Client: The target is ferredoxin, with this sequence: MSTATLQNTKWQSCIDACMRCAEACEFCATSDLREQDVKMMATCAQINRECAVVCWTSASLMSMDSQFAKQFCRLCADICDACAQECDRHNVDHCKRCAQACRSCAEECRRMAR

The starting binder is: SKEETIAYPYSLARAKAKITKMAAERGWPELAKVLAKMWYNDYENELRRLKNEGKLTQEDFDFFMEEIKELLKEYL

Predicted starting complex, target first:
Amino acid sequence: MSTATLQNTKWQSCIDACMRCAEACEFCATSDLREQDVKMMATCAQINRECAVVCWTSASLMSMDSQFAKQFCRLCADICDACAQECDRHNVDHCKRCAQACRSCAEECRRMAR
Amino acid sequence: SKEETIAYPYSLARAKAKITKMAAERGWPELAKVLAKMWYNDYENELRRLKNEGKLTQEDFDFFMEEIKELLKEYL
Repeated sequence: MSTATLQNTKWQSCIDACMRCAEACEFCATSDLREQDVKMMATCAQINRECAVVCWTSASLMSMDSQFAKQFCRLCADICDACAQECDRHNVDHCKRCAQACRSCAEECRRMAR
Repeated sequence: SKEETIAYPYSLARAKAKITKMAAERGWPELAKVLAKMWYNDYENELRRLKNEGKLTQEDFDFFMEEIKELLKEYL
């Protein structure tokens, strides 16, 4: 059996969670602006976009095996928690889905940053 | 206004500046510098592409690059 050349995949679970969270946050931010009371959704949309930024950045830094990946993931987890908390204030499906993705991402990011 | 034409990309620059500042406030100044340089370069590339596509003049490019530099200057 040949020894396979392994890519460093230690980050893969966290990368996947961050990419799913980034996608959910982008969708949620856009969907917030379609709600009847868009003024009430403005804070959610802003936080959703901030969360998407950090999740995409986390995935990028982990994919590069950056020396900063752990530090950034700790920040990402805190922002994901804030995003989930904001999403929980709104009883709409896209916010519920976004909150779930953010909580999963925060958990993965903290595990990775240990 | 021309700012309204690219308002969404500009709002992302403010989010990125906020995240950069948060990293610095956590005591991670080298991370903050890395983020600022990365995002400044990404914005330069994006705005240059828009200019090449005829969606942005040289004057608009210079204006937005100055605005983005001002947002990130503490960390560049």

Consultant: All the structures and binding effects we discuss are computed, and none is measured.

Client: The binder's Lys18 forms a salt bridge with the target's Glu50, and its Leu31 rests against the target's Phe68, Gln71 and Phe72. Does isoleucine in place of Lys18, with arginine in place of Leu31, strengthen predicted binding?

Consultant: No, predicted binding gets much weaker, and no reliable bound arrangement emerges. Isoleucine cannot pair with a carboxylate, and arginine brings a charge to an aromatic patch. Either mutation could be responsible.

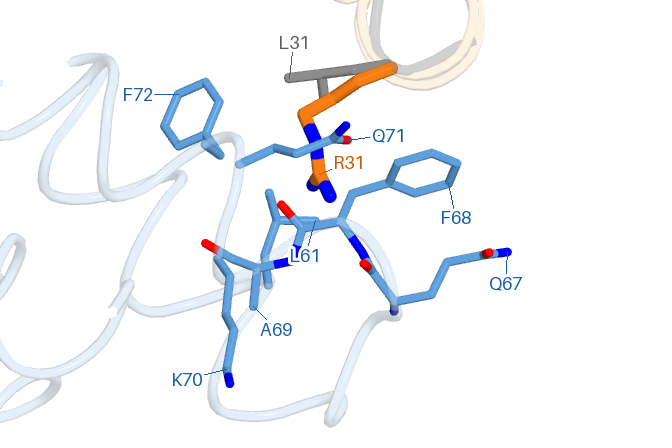
Arginine in place of Leu31, overlaid on the earlier design's pose near Phe68, Gln71 and Phe72, with the old side chain gray, the new one orange and target residues blue. The close-ups each come from a single predicted structure, whose polar contacts are dashed; the text follows the consensus of the predictions, so the two can differ.

Client: Arg48, in the binder's second helix, has no lasting contact with the target. Lysine in place of Arg48: good idea or bad idea?

Consultant: Neither, really. Predicted binding holds steady. Lysine also stays clear of the target and keeps the positive charge, so there is probably little to disturb. The starting design remains the running best.

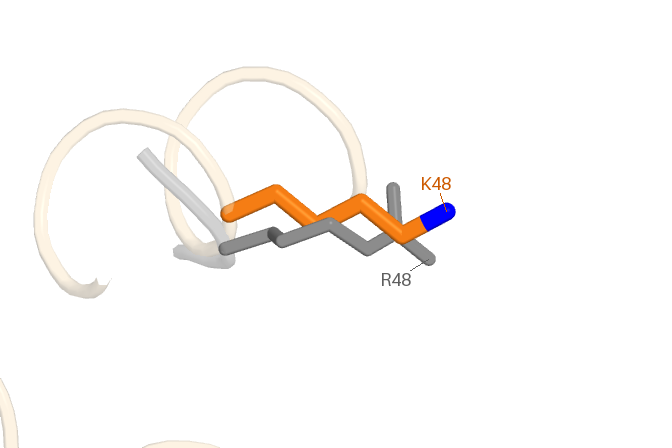
Lysine in place of Arg48, with no target residue close enough to draw.

Client: The binder's Met22 lies against the target's Leu75 and Ile79, while its Met38 only grazes the target's Thr57. What is the expected outcome of phenylalanine in place of Met22 and tryptophan in place of Met38?

Consultant: Probably greatly diminished binding. Phe22 keeps the same partners and Trp38 settles against Thr57, but the binder's Glu30 loses the target's Phe68. Rigid rings replacing flexible chains may shift the fit, though I can't separate their effects.

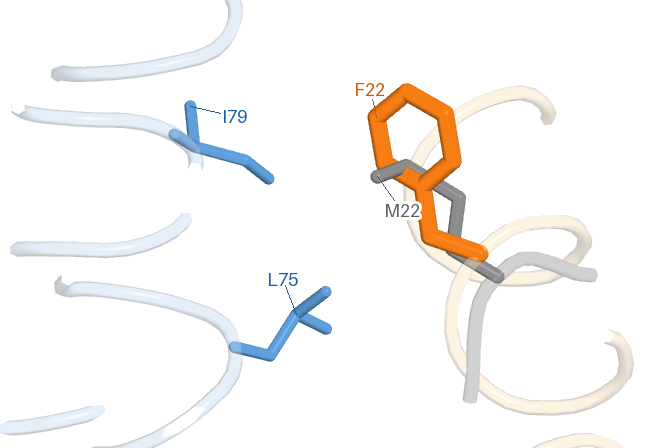
Phenylalanine in place of Met22, beside the target's Leu75 and Ile79.

Client: The binder's Glu30 touches the target's Phe68, as does Leu31, which also reaches Gln71 and Phe72. Should arginine in place of Glu30, with phenylalanine in place of Leu31, be considered a gain-of-binding variant?

Consultant: No, it is predicted to lose a great deal of binding, and its placement on the target is uncertain. The charge reversal might be responsible, or the added ring might crowd the target's phenylalanines.

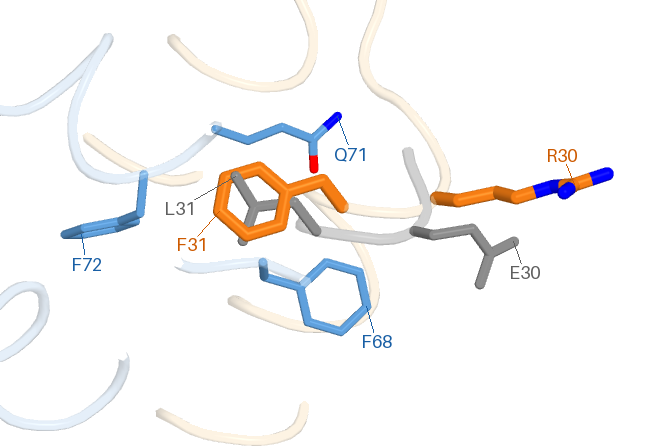
Phenylalanine in place of Leu31 and arginine in place of Glu30, near the target's Phe68, Gln71 and Phe72.

Client: Ile19, in the binder's first helix, nestles against the target's Val53, Val54 and Phe72. Does methionine in place of Ile19 strengthen binding?

Consultant: No, computed binding gets far weaker, with no dependable docking. Both residues are hydrophobic, so shape is the likely issue. Compact, branched isoleucine may fill this spot in a way that a longer, floppier chain cannot.

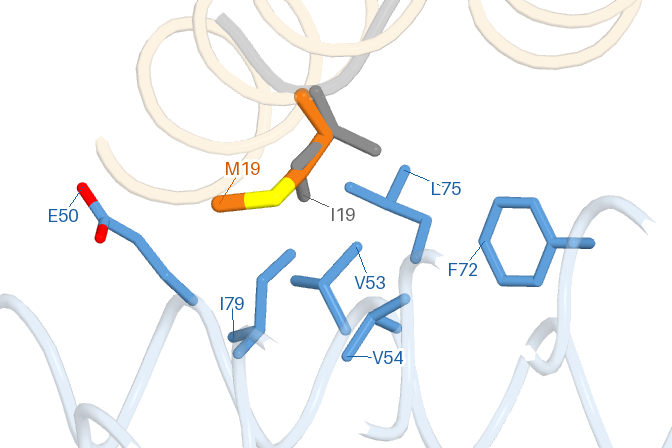
Methionine in place of Ile19, among target residues including Val53, Val54 and Phe72.

Client: The binder's Tyr8 brushes the target's Glu26 and Arg49, and Leu31 sits on the target's Phe68, Gln71 and Phe72. Glutamine in place of Tyr8, plus valine in place of Leu31: good idea or bad idea?

Consultant: Bad idea; predicted binding drops sharply, and the complex becomes uncertain. Valine is shorter than leucine and less suited to a helix, so it may fit the aromatic patch poorly. Losing the tyrosine could matter too.

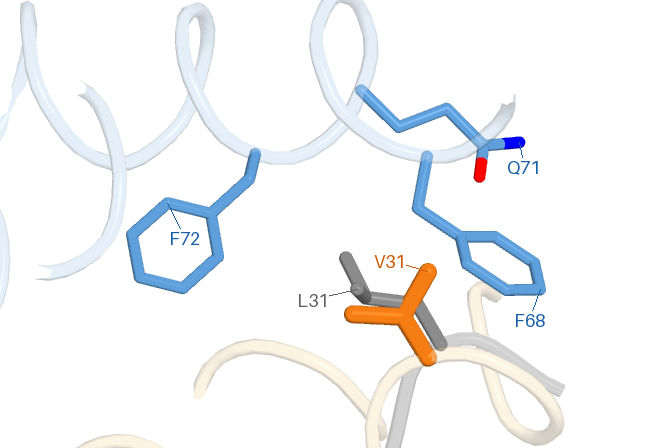
Valine in place of Leu31, near the target's Phe68, Gln71 and Phe72.

Client: What is the expected outcome of valine in place of Leu31, at that same patch, with tyrosine in place of Lys18, the binder's partner for the target's Glu50?

Consultant: Probably much diminished binding, again without a trustworthy pose. Tyrosine cannot preserve the salt bridge. Arginine, phenylalanine and valine at position 31 all accompany large predicted losses, which suggests leucine suits it, but each comes with a second mutation.

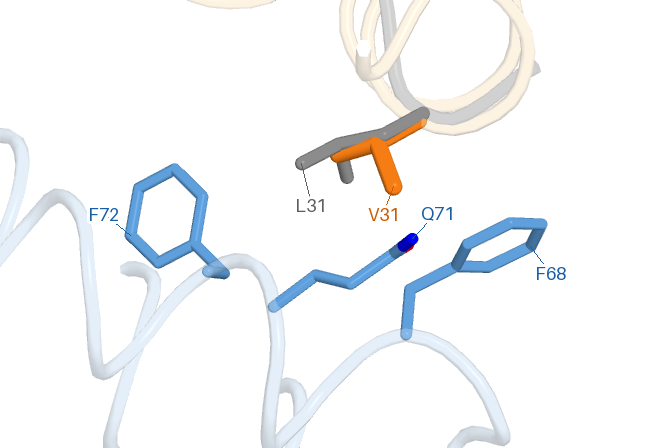
Valine in place of Leu31, overlaid on the earlier design's pose near the target's Phe68, Gln71 and Phe72.

Client: Tyr10, in the binder's first helix, makes no consistent target contact. Should alanine in place of Tyr10 be considered a gain-of-binding variant?

Consultant: Yes, it gains a great deal of predicted binding and becomes the running best. Ala10 doesn't touch the target either, but the binder's Ser11 and Arg14 now hydrogen-bond to the target's Gln46, with one of the Ser11 bonds involving backbone. Meanwhile the binder's Lys16 eases off the target's Val53, and Ile19 off Phe72.

The effect appears indirect. Alanine is small and favors helices, so it may let this stretch settle closer to Gln46.

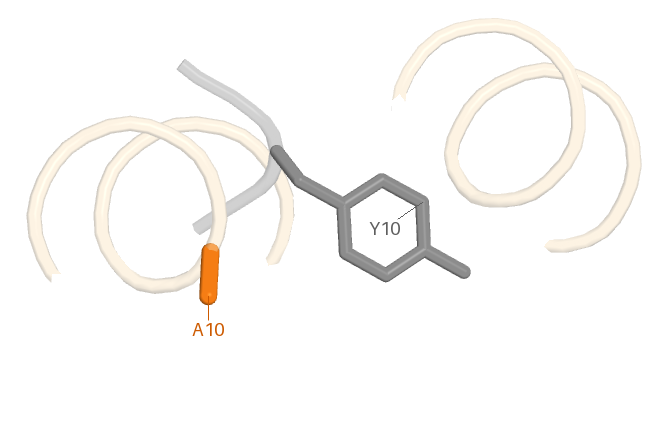
Alanine in place of Tyr10, with no target residue close enough to draw.

Client: With Ala10 carried forward, the binder's Ser11 hydrogen-bonds to the target's Gln46. Does asparagine in place of Ser11 strengthen binding?

Consultant: No, modelled binding gets much weaker. Asn11 finds no stable partner, and the binder's Arg14 and Trp39 lose their hydrogen bonds to the target's Gln46 and Thr57. Ile19 regains the target's Phe72 but leaves Ile79. In this setting, the larger side chain seems to unsettle how the helix sits.

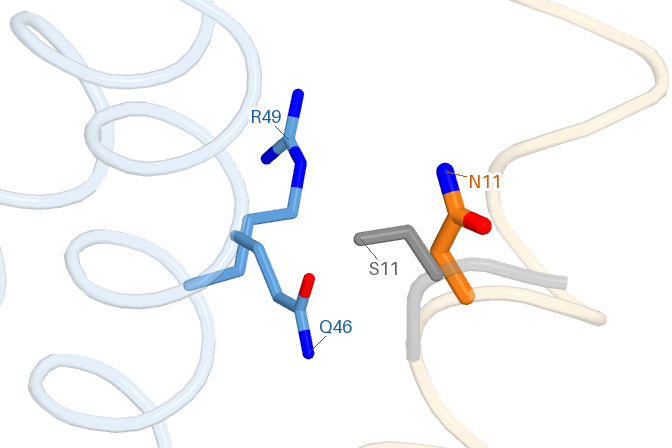
Asparagine in place of Ser11, near the target's Gln46 and Arg49.

Client: In the running best, Ser11 bonds to the target's Gln46, and Lys16 only skims the target's Val53. Asparagine in place of Ser11, together with tyrosine in place of Lys16: good idea or bad idea?

Consultant: Good idea, predicted affinity rises, and this becomes the running best. Tyr16 lies against Val53, while Asn11 makes a backbone hydrogen bond with Gln46 and nestles against it and the target's Arg49. The binder's Glu4, Ala7 and Leu12 engage the target's Arg34, Leu33 and Arg49 respectively, although Leu31 leaves Gln71.

Since Asn11 alone fares badly, tyrosine makes the difference between these two variants. Its ring may steady the helix on Val53 so that asparagine can fit. How Tyr16 would fare without Asn11 is unknown.

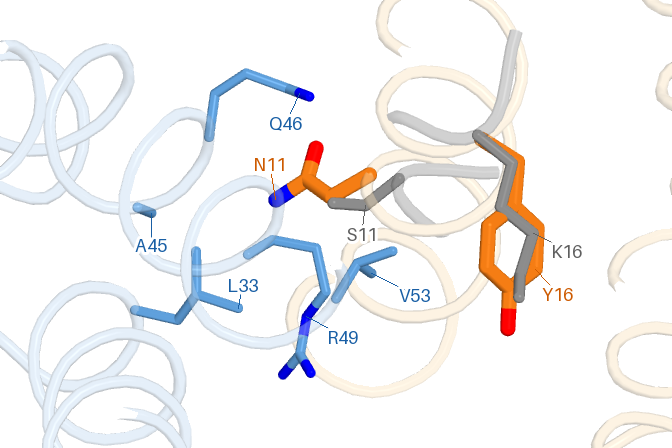
Asparagine in place of Ser11 and tyrosine in place of Lys16, with the target's Leu33, Gln46, Arg49 and Val53.

Client: The running best now carries Ala10, Asn11 and Tyr16, with the tyrosine resting on the target's Val53. What is the expected outcome of histidine in place of Tyr16?

Consultant: Probably a steep fall in binding. His16 still touches Val53, but the binder's Glu4, Ala7 and Asn11 lose the target's Arg34, Leu33 and Arg49 respectively. A smaller, more polar ring seems unable to hold the start of the helix in position, much like lysine when Asn11 is present.

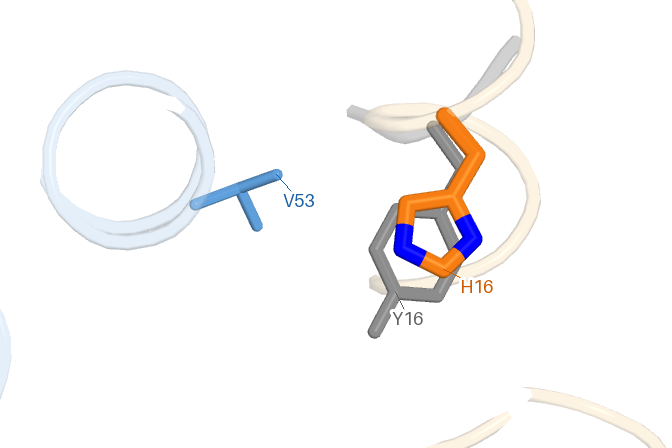
Histidine in place of Tyr16, beside the target's Val53.

Client: Asn41 and Glu66, in the binder's second and third helices, have no regular target contact. Should glutamine in place of Asn41, with lysine in place of Glu66, be considered a gain-of-binding variant?

Consultant: No, it is predicted to be neutral, so the running best stands. Neither new residue engages the target, which probably explains why even a charge reversal is tolerated. The binder's Trp28 picks up the target's Leu75, without evident benefit.

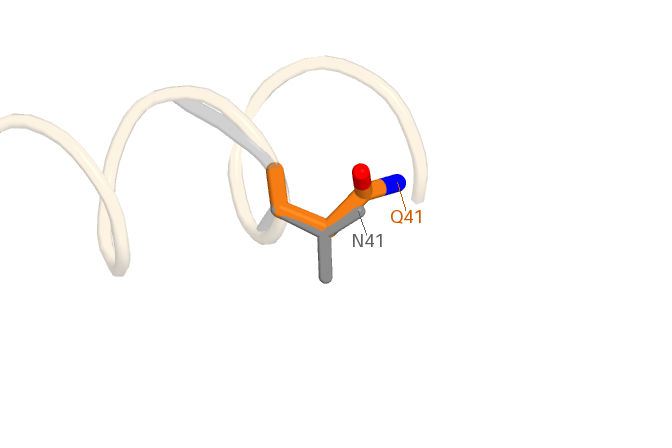
Glutamine in place of Asn41, with no target residue close enough to draw.

Client: The binder's Met38 makes only glancing contact with the target's Thr57. Does alanine in place of Met38 strengthen binding?

Consultant: No, predicted binding stays about the same, and the mutation isn't kept. Ala38 falls short of the target, the binder's Trp39 loses its hydrogen bond to Thr57, and Trp28 gains the target's Leu75. These changes may offset each other, or the methionine may simply contribute little.

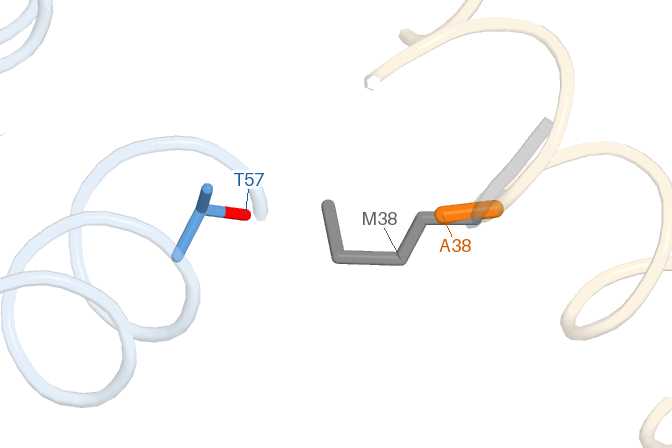
Alanine in place of Met38, near the target's Thr57.

Client: In the running best, Ile19 is surrounded by the target's Glu50, Val53, Val54, Phe72 and Ile79, and Leu35 also meets Phe72. Lysine in place of Ile19 and threonine in place of Leu35: good idea or bad idea?

Consultant: Bad idea; computed binding plunges, and no convincing complex forms. Lysine puts a charge into mostly hydrophobic surroundings, despite Glu50 nearby, while threonine offers Phe72 less nonpolar surface. Either could do the damage.

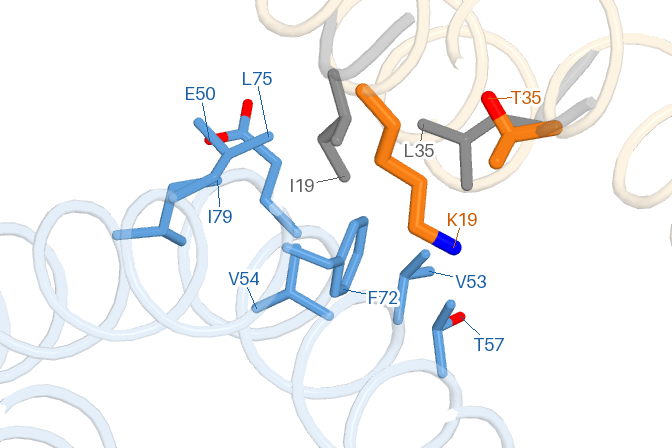
Lysine in place of Ile19 and threonine in place of Leu35, overlaid on the earlier design's pose near the target's Val53, Val54 and Phe72.

Client: The binder's Ala23 is in faint contact with the target's Leu75. What is the expected outcome of asparagine in place of Ala23?

Consultant: Probably far weaker binding, with no clear bound position. A light contact may mean that there is room for only a small side chain. Asparagine is larger, polar beside a leucine, and less favorable in a helix.

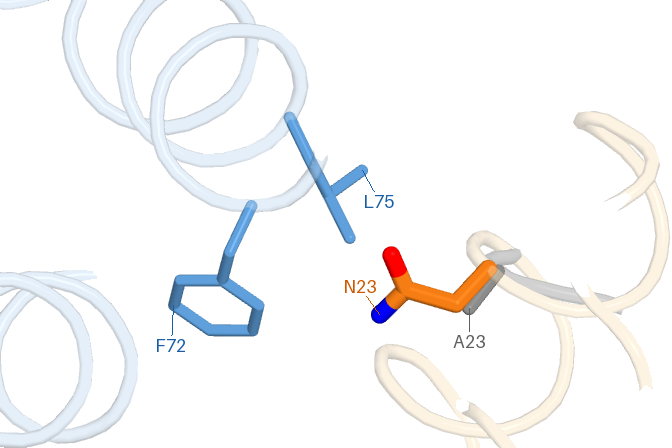
Asparagine in place of Ala23, overlaid on the earlier design's pose near the target's Phe72 and Leu75.

Client: Near Ala23, the binder's Arg26 lies along the target's Leu75 and forms a salt bridge with its Asp78. Should tyrosine in place of Ala23, with valine in place of Arg26, be considered a gain-of-binding variant?

Consultant: No, it loses heavily in predicted binding, and its docking is unreliable. Tyrosine fits the idea that position 23 has little room, but valine also removes the charge that pairs with Asp78, so the cause is unresolved.

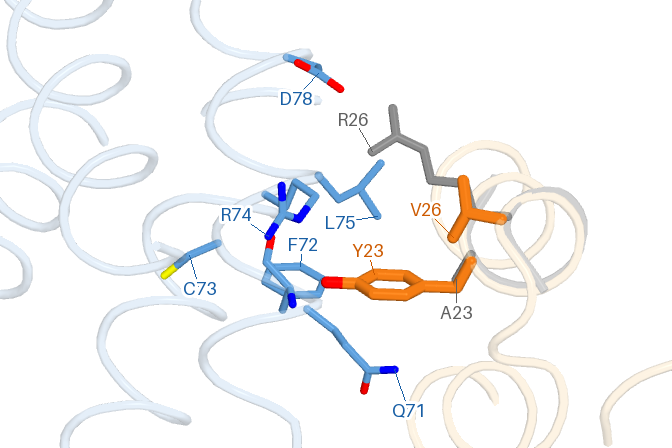
Tyrosine in place of Ala23 and valine in place of Arg26, overlaid on the earlier design's pose near the target's Leu75 and Asp78.

Client: The binder's Arg14 now only brushes the target's Gln46. Does isoleucine in place of Arg14 strengthen binding?

Consultant: No, modelled binding is essentially unchanged. Ile14 does lean on Gln46, but a nonpolar contact with a polar side chain probably offers little. The running best keeps its arginine.

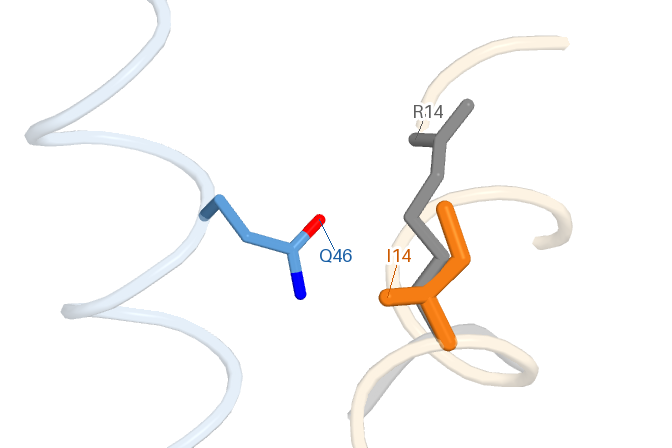
Isoleucine in place of Arg14, beside the target's Gln46.

Client: The binder's Met22 still sits against the target's Leu75 and Ile79. Tryptophan in place of Met22: good idea or bad idea?

Consultant: Bad idea; predicted binding drops a long way. Trp22 keeps both partners, but the binder's Ile19 loses the target's Phe72, and farther off, Glu4 and Ala7 lose Arg34 and Leu33. The bulky ring may lever the helix out of position, which would also fit the earlier variant containing Phe22.

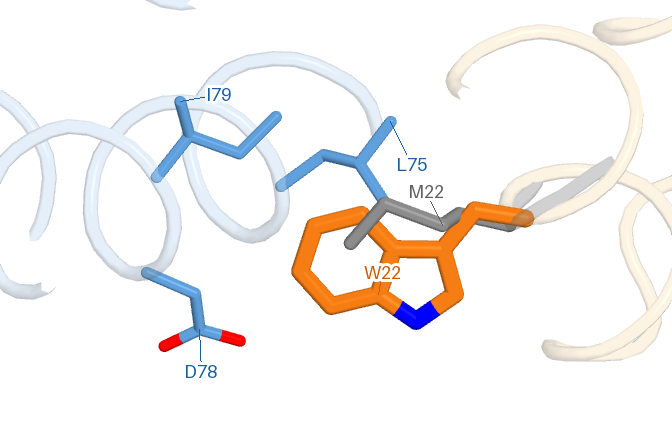
Tryptophan in place of Met22, near the target's Leu75, Asp78 and Ile79.

Client: The binder's Leu12 rests on the target's Arg49. What is the expected outcome of isoleucine in place of Leu12?

Consultant: Probably diminished binding, a clear loss though not a drastic one. Ile12 keeps Arg49 and adds the target's Val53, yet the binder's Glu4, Ala7 and Asn11 lose their packing against Arg34, Leu33 and Gln46. Branching close to the backbone may nudge the helix, costing more than the added contact provides.

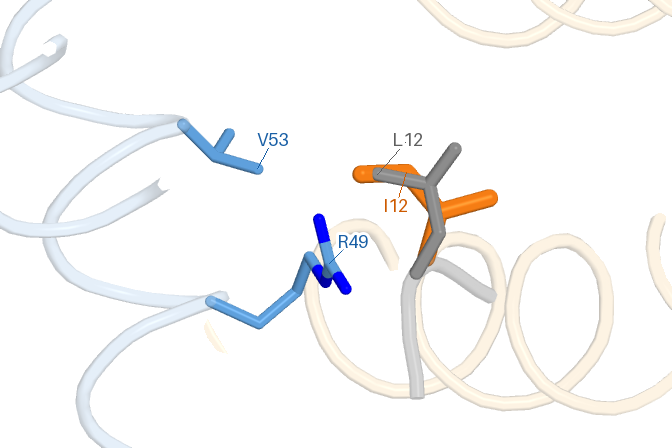
Isoleucine in place of Leu12, beside the target's Arg49 and Val53.

Client: Which design comes out best overall?

Consultant: The one with alanine in place of Tyr10, asparagine in place of Ser11 and tyrosine in place of Lys16. It is predicted to bind far better than the starting design, and its interface is modelled with confidence.

Its sequence is: SKEETIAYPANLARAYAKITKMAAERGWPELAKVLAKMWYNDYENELRRLKNEGKLTQEDFDFFMEEIKELLKEYL

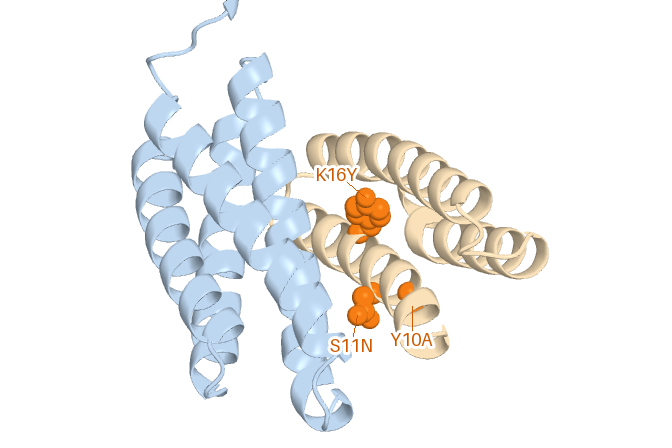
The whole final complex, with the target pale blue, the binder pale orange and the side chains that differ from the start as orange spheres.

Client: So what does this target want from a binder?

Consultant: The predictions favor closely fitted hydrophobic side chains along the target's helices. On the binder's first helix, that means branched Ile19 against the target's Val53, Val54, Phe72 and Ile79, flexible Met22 against Leu75 and Ile79, and a small alanine at position 23. From the second helix, Leu31 and Val34 meet the target's Phe68, while Leu35 and Trp39 meet Phe72. Lys18 and Arg26 supply positive charges for the target's Glu50 and Asp78. These second-helix and salt-bridge residues look worth keeping, though none is tested alone.

Toward the binder's start, the predictions favor a small residue at position 10, leucine at 12 against the target's Arg49, and tyrosine at 16 against Val53. With that tyrosine present, Asn11 fits beside the target's Gln46, and Glu4 and Ala7 reach Arg34 and Leu33.

They argue against aromatic bulk at position 22, larger residues at 23, replacing Ile19 even with methionine, and pairing Asn11 with lysine or histidine at 16. An extra local contact is worth little in these predictions if the rest of the first helix loses its grip.